# Substitutions in a nanobody against a Maricaulis endonuclease domain-containing protein

Target, an endonuclease domain-containing protein from Maricaulis sp.: MSNSSVRLSDPSSARDSRPRRYQDARIALWKRICARQLGGYDFRPDAVIAGHTVDFACETAHLAIDIHSGDTAEAAVFDEARIADIEASGYLVLHIWQNDILHEPDKLMPMIARALTWRGSDPDADGRAPG

Starting nanobody, numbered sequentially along the chain: QVKLEESGGGSVQAGGSLRLSCAASGHTFRIFAMGWFRQVPGKEREGVARIRSIGGSTWYADSVRDRFTISQDNAKNTVYLQMNSLKLEDTAIYYCTLMLGGRRPRAADVLVWGQGTQVTVSS

This is the structural model for those sequences.
């Protein structure tokens, strides 16, 4: 049984007040990452990391995804303390605008896949990125 | 494919200022952060400054915190590094980067490196 049977029906606190477009983006992204279909990685919806709920998380890659309802930096509100807590747990948080999910998912999915496979656990690692 | 084009490097006397610019091609840069690393010959690349595309939150290395300012123009997919009160130890090759948006920039989290631009500070 794949994770595609997991419903996105259990709203988290503040995220339930989000507009319909945000909810549509959550559903659209889930359809593309569930059931290990993105690189074989397993995602959980509404994961709790360091006491904070994120939209999706992959525990094995230590990657969390937050979907934002604004299309511009001016519309986004960042909680730096929350981000710091999640990152102190070893997670990297991807911040994804809902419209990138809804309108450009084919360009977005390779970038998420790249983030899943990219690991930086050694501070002395080669400073040159693969091109 | 994302490409980064740097400009603004050069030579300046200590105490002077320079402004670096980096233009990114590609609409997906919003998922990530942009920033600057620098490398002194014989040393590892070190993170200098980072700005998240969404929210605009910034990070600075302790060595530059009150002297350098990172900013962005999302309409132009461009980030800037204003470098004031430059010191001899700021001499390095500065690389624009597109990176995963972690709290502290790490070289392993860089997805795309620019070609690098030389900054030389002289007494």
């Amino acid at each position: 049984m794949s994770n595609s049977s997991v419903r996105l029906s259990d709203p988290s606190s503040a995220r339930d007040s989000r507009p319909r477009r945000y909810q549509d983006a959550r559903i659209a992204l889930w359809k593309r990452i569930c059931a290990r279909q993105l690189g074989g990685y397993d995602f959980r919806p509404d994961a709790v990391i360091a006491g904070h709920t994120v939209d999706f998380a992959c525990e094995t890659a230590h990657l969390a995804i937050d979907i934002h309802s604004g299309d511009t930096a001016e519309a986004a509100v960042f909680d730096e303390a929350r981000i710091a807590d999640i990152e102190a747990s070893g997670y990297l948080v991807l911040h994804i605008w809902q419209n990138d999910i809804l309108h450009e998912p084919d360009k977005l999915m390779p970038m998420i896949a790249r983030a899943l496979t990219w690991r930086g656990s050694d501070p002395d690692a080669d400073g040159r990125a693969p091109g | 494919q994302v490409k980064l084009e740097e400009s603004g490097g050069g030579s300046v006397q200590a105490g002077g200022s320079l402004r670096l610019s980096c233009a990114a091609s590609g609409h997906t840069f919003r998922i990530f952060a942009m920033g600057w690393f620098r490398q002194v010959p014989g040393k590892e690349r070190e993170g200098v400054a980072r700005i998240r595309s969404i929210g605009g939150s910034t990070w600075y290395a302790d060595s530059v915190r009150d002297r350098f300012t990172i900013s962005q123009d999302n309409a132009k997919n461009t980030v800037y590094l204003q470098m004031n009160s430059l010191k001899l130890e700021d001499t390095a090759i500065y690389y624009c980067t597109l990176m995963l948006g972690g709290r502290r920039p790490r070289a392993a989290d860089v997805l795309v490196w620019g070609q690098g631009t030389q900054v030389t500070v002289s007494s």

All structures and effects on binding here come from computational prediction, not measurement.

## Variant 1: R30Q, I54G, S57K

R30Q, I54G and S57K together are predicted to loosen binding. In the starting design, our first baseline, R30 in CDR1 rests on target W97. In CDR2, I54 packs against target H68, F78, H95 and W97, and S57 hydrogen-bonds to target E80. The variant has no reliable pose. Stripping the isoleucine from an aromatic patch is a plausible cost, but the substitutions cannot be separated.

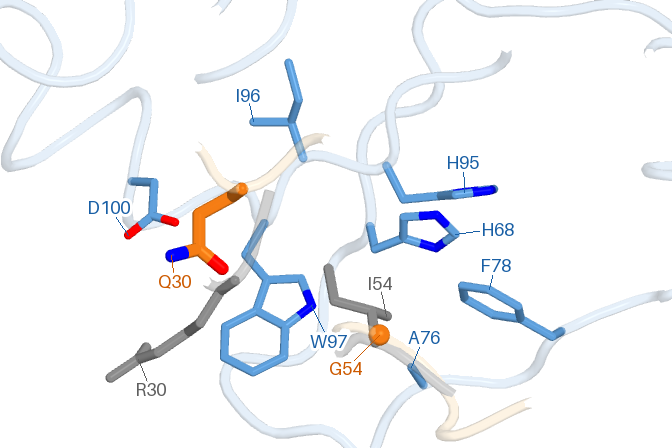
R30Q and I54G, laid onto the earlier pose near target F78, H95, W97 and D100, with old side chains gray, new ones orange and target residues blue. Only one of the repeated predictions is pictured each time, with dashes for its possible hydrogen bonds; the description keeps to bonds found in a majority of the models.

## Variant 2: I31N, L100D, A107K

The model says I31N, L100D and A107K greatly weaken the interface. Binder I31 lies against target L94 and I96, and binder L100 in CDR3 against target L92, A115 and W118. Binder A107 only grazes the target. No dependable pose emerges, possibly because polar and charged groups replace hydrocarbon at two hydrophobic sites.

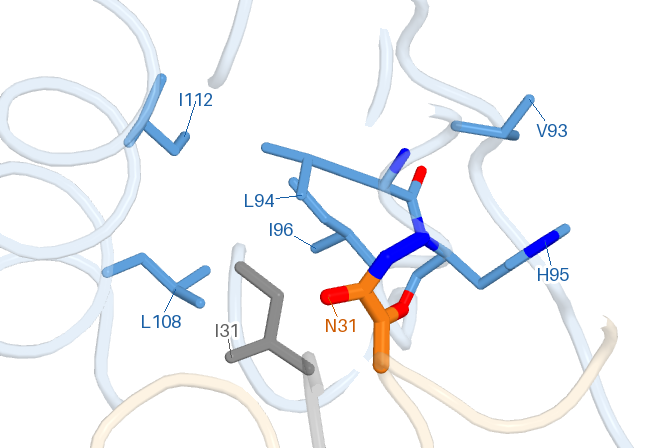
I31N beside target L94, I96, L108 and I112.

## Variant 3: R52G

R52G classifies as affinity-reducing in the prediction. This CDR2 arginine forms salt bridges with target E80 and E87. Glycine offers neither charge nor reach, and the variant cannot be placed with confidence. As a lone substitution, it suggests that the arginine helps anchor the binder at this acidic helix.

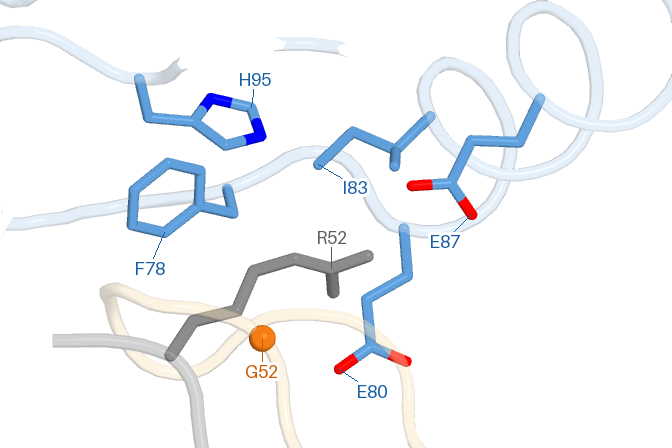
R52G near target F78, E80 and E87.

## Variant 4: S53F, I54V, G55Y

With S53F, I54V and G55Y, the binder is expected to hold the target about as well as the baseline. Position 53 makes no consistent contact either way. In a shifted pose, V54 keeps only target H95 from the isoleucine's patch, while Y55 reaches target I83 and H95. The gain may offset the loss. The starting design remains the baseline.

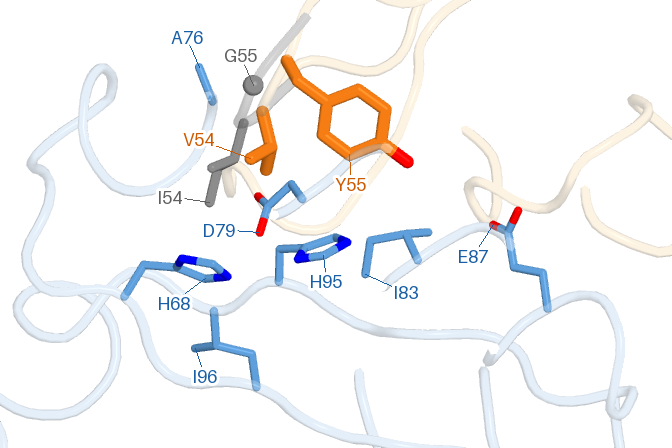
I54V and G55Y near target H68, I83 and H95.

## Variant 5: G55T

The model says G55T strengthens the interface. Binder G55 only brushes target A73 and A76, whereas threonine packs against target F78 and H95. The pose adjusts, and binder I31 gains target M111. A small branched side chain seems to fill available space in this arrangement. G55T enters the baseline.

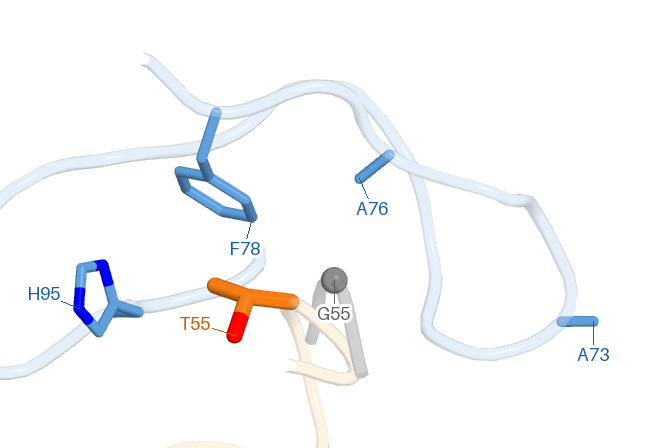
G55T among target A73, A76, F78 and H95.

## Variant 6: R103S, A108P

The CDR3 pair R103S and A108P is predicted to be affinity-reducing. Binder R103 skims target E87 and A88, while S103 makes a backbone hydrogen bond to E87, as does binder G102. P108 grazes target W118, where alanine had no regular partner. However, the pose moves, binder R52 loses its salt bridge to target E87, and binder T55 leaves target H95. These losses may outweigh the new bonds.

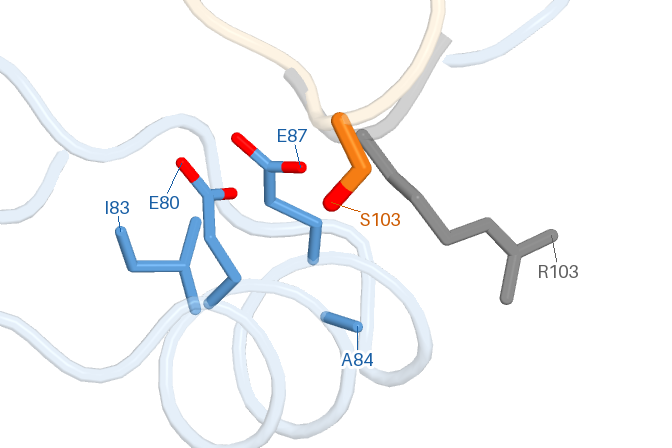
R103S near target E80, A84 and E87, with the old binder laid onto the new pose.

## Variant 7: R103D

R103D is expected to bind much more loosely. The baseline arginine makes only glancing contact with target E87 and A88, yet aspartate leaves no trustworthy pose. Repulsion from E87 is a likely explanation: even a lightly contacting position can be sensitive to charge.

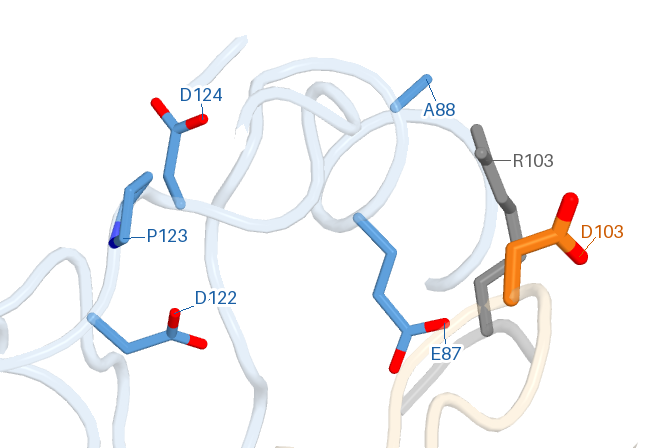
R103D near target E87, A88, D122 and D124.

## Variant 8: G101L

The model says G101L sharply weakens the interface. This CDR3 glycine sits at the edge of target E87 and L92. Leucine only brushes target L92, V93 and H95, the pose shifts, and binder I31 loses target L108. The loop may need glycine's small size or backbone freedom here.

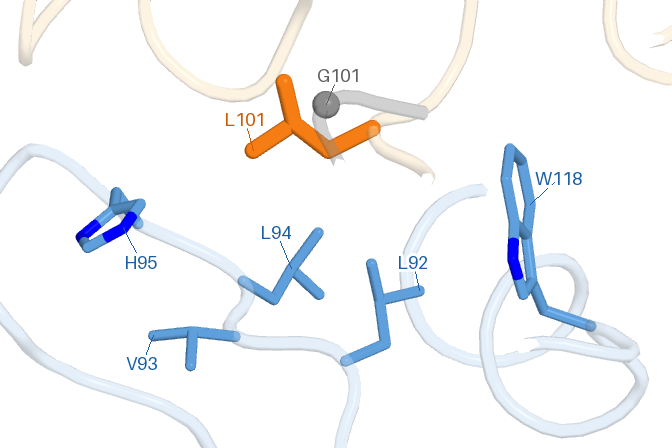
G101L beside target L92, V93 and H95.

## Variant 9: R30T

R30T classifies as strongly affinity-reducing in the prediction. In the current baseline, binder R30 packs on target T72 and W97 and forms a salt bridge with target D100. Threonine instead makes a backbone-to-backbone hydrogen bond with target H95. In the altered pose, binder A108 gains a backbone hydrogen bond to target R114, but binder L100 leaves target L92. The new bonds apparently cannot replace arginine's length and charge.

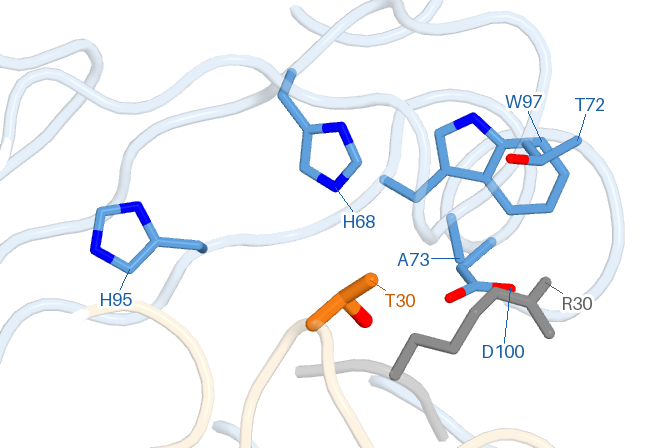
R30T near target T72, H95, W97 and D100.

## Variant 10: S53N, I54P

S53N with I54P is predicted to bind less tightly. Binder position 53 stays marginal, moving from target T72 to H95. Proline at 54 keeps target H95 and W97 and trades H68 for F78, while binder I31 loses target L108. That loss or a stiffer CDR2 could matter, but the contacts give no clear explanation.

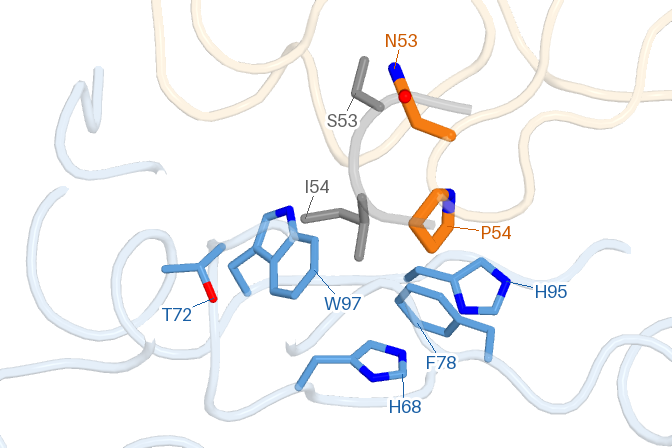
S53N and I54P near target H68, F78, H95 and W97.

## Variant 11: F32Y, R106D

The model says F32Y and R106D strengthen the interface. In CDR1, tyrosine keeps phenylalanine's packing on target M111 and adds a hydrogen bond to its backbone. In CDR3, R106 gives up a hydrogen bond to the target G120 backbone and packing on target P123 and P130, and D106 merely grazes target R119.

Binder I31, I54 and R103 gain target L94, I96 and E87, respectively. Binder F29 loses target K107 and L108, and I31 also loses L108. The tyrosine hydroxyl is an appealing explanation, though it is not isolated. Both substitutions enter the baseline.

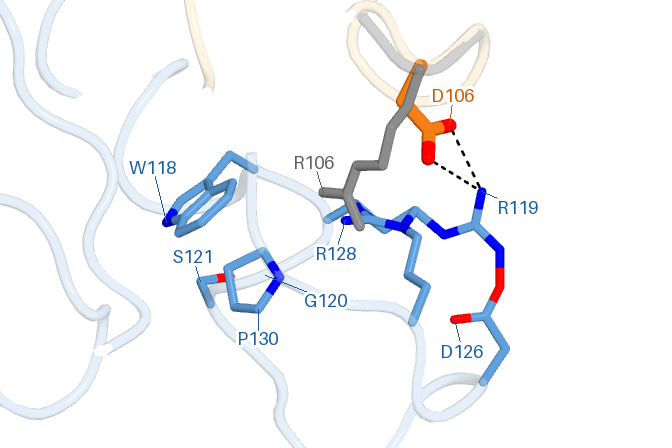
R106D near target R119, G120 and P130.

## Variant 12: R103S, D106R

R103S with D106R is computed to be strongly affinity-reducing. Binder S103 replaces arginine's packing on target E87 with backbone and side-chain hydrogen bonds, but R106 puts a positive charge close to target R119. The pose shifts, binder I54 loses target I96, T55 loses target F78, and D109 loses its hydrogen bond to the target R119 backbone. Repulsion and disturbed CDR2 packing may both contribute.

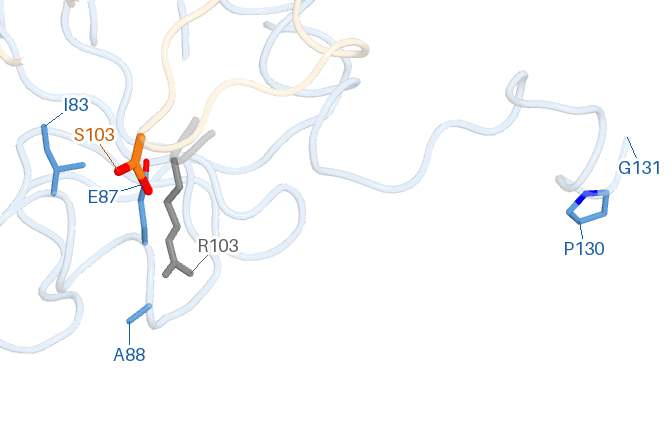
R103S beside target I83, E87 and A88.

## Variant 13: T55G, A108P

T55G with A108P is expected to bind far more loosely. Binder position 55 gives up target F78 and H95 and only skims A76 and E80. Binder A108 packs on target R119, but proline finds no stable partner, and neighboring D109 loses its hydrogen bond. In the new pose, binder F29 and I31 regain target L108, while I31 leaves L94. Both variants containing P108 fare worse, so proline may distort CDR3, but it is never tested alone.

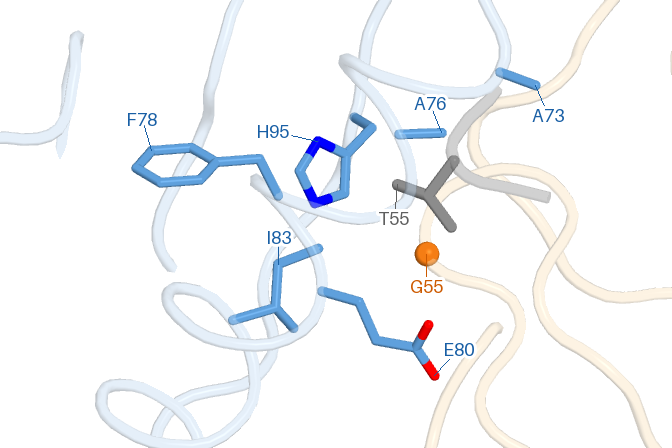
T55G near target A76, F78, E80 and H95.

## Variant 14: T55G, R103S, D106R

The model says T55G, R103S and D106R together strengthen the interface. Binder G55 exchanges threonine's packing for a backbone-to-backbone hydrogen bond with target A73. S103 again hydrogen-bonds to target E87, and R106 now has no persistent contact. The pose shifts: binder I31 trades target L94 for L108 and I112, R52 gains target F78 but loses its E87 salt bridge, and I54 leaves target I96.

This variant differs from variant 12 only at position 55, so glycine is favored in this background, although threonine wins in the starting one. Glycine may let CDR2 settle into a pose that suits S103. All three substitutions carry forward, returning 55 and 106 to their starting residues.

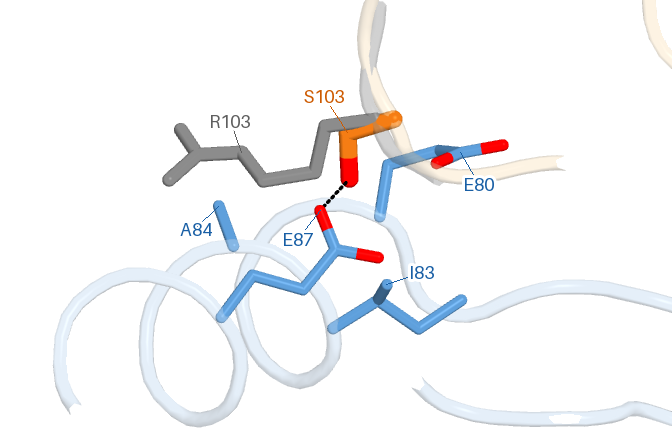
R103S near target E80, I83 and E87, with the old binder laid onto the new pose.

## Variant 15: T28R, R30Y, A107V

T28R, R30Y and A107V classify as strongly affinity-reducing in the prediction. Neither R28 nor V107 on the binder engages the target consistently, and the residues they replace contribute little contact. Y30 packs on target A73 and W97 but lacks arginine's salt bridge to target D100. Binder I54 gains target W97 and S57 trades target F78 for a hydrogen bond to E80, while I31 loses target L108. The missing salt bridge is a plausible cause, consistent with R30T.

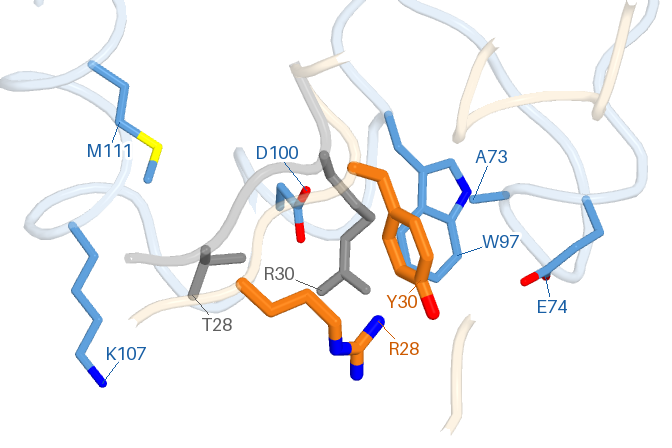
T28R and R30Y near target A73, W97, D100 and M111.

## The best design

Variant 14 is the best overall: QVKLEESGGGSVQAGGSLRLSCAASGHTFRIYAMGWFRQVPGKEREGVARIRSIGGSTWYADSVRDRFTISQDNAKNTVYLQMNSLKLEDTAIYYCTLMLGGSRPRAADVLVWGQGTQVTVSS

It differs from the start only by F32Y and R103S. Its modelled interface is confident, and its predicted binding is far better than the starting design's.

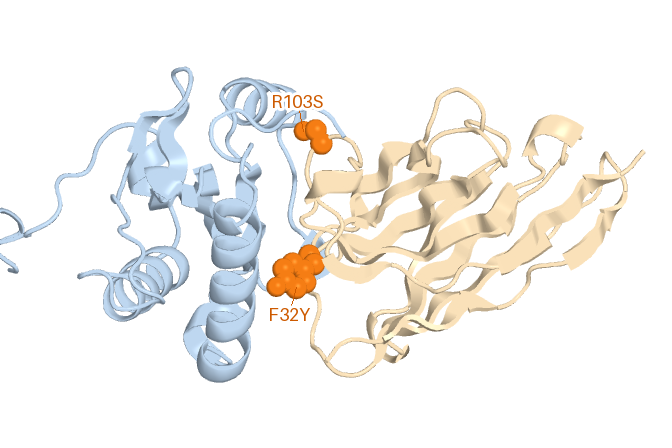
The final complex, with the target pale blue, the binder pale orange and side chains that differ from the start as orange spheres.

## What this target wants

The predictions favor arginines at binder positions 30 and 52, each combining aromatic packing with a salt bridge: R30 with target W97 and D100, and R52 with target F78 and E80. Binder D109 pairs with target R119.

Hydrophobic side chains carry much of the rest. Binder I31 meets target I96, L108, M111 and I112, and I54 covers target H68, F78 and H95. Binder L100 lies on target L92 and A115, and L111 on target W118. In this setting, Y32 and S103 add hydrogen bonds to the target M111 backbone and E87, though neither is tested alone. Position 55 depends on its partners, with glycine favored in the final combination.

The predictions argue against removing either arginine, placing an acid at 103 or putting leucine in place of G101. Less certainly, since these changes come in groups, they disfavor polar residues at 31 and 100, glycine or proline at 54, and proline at 108.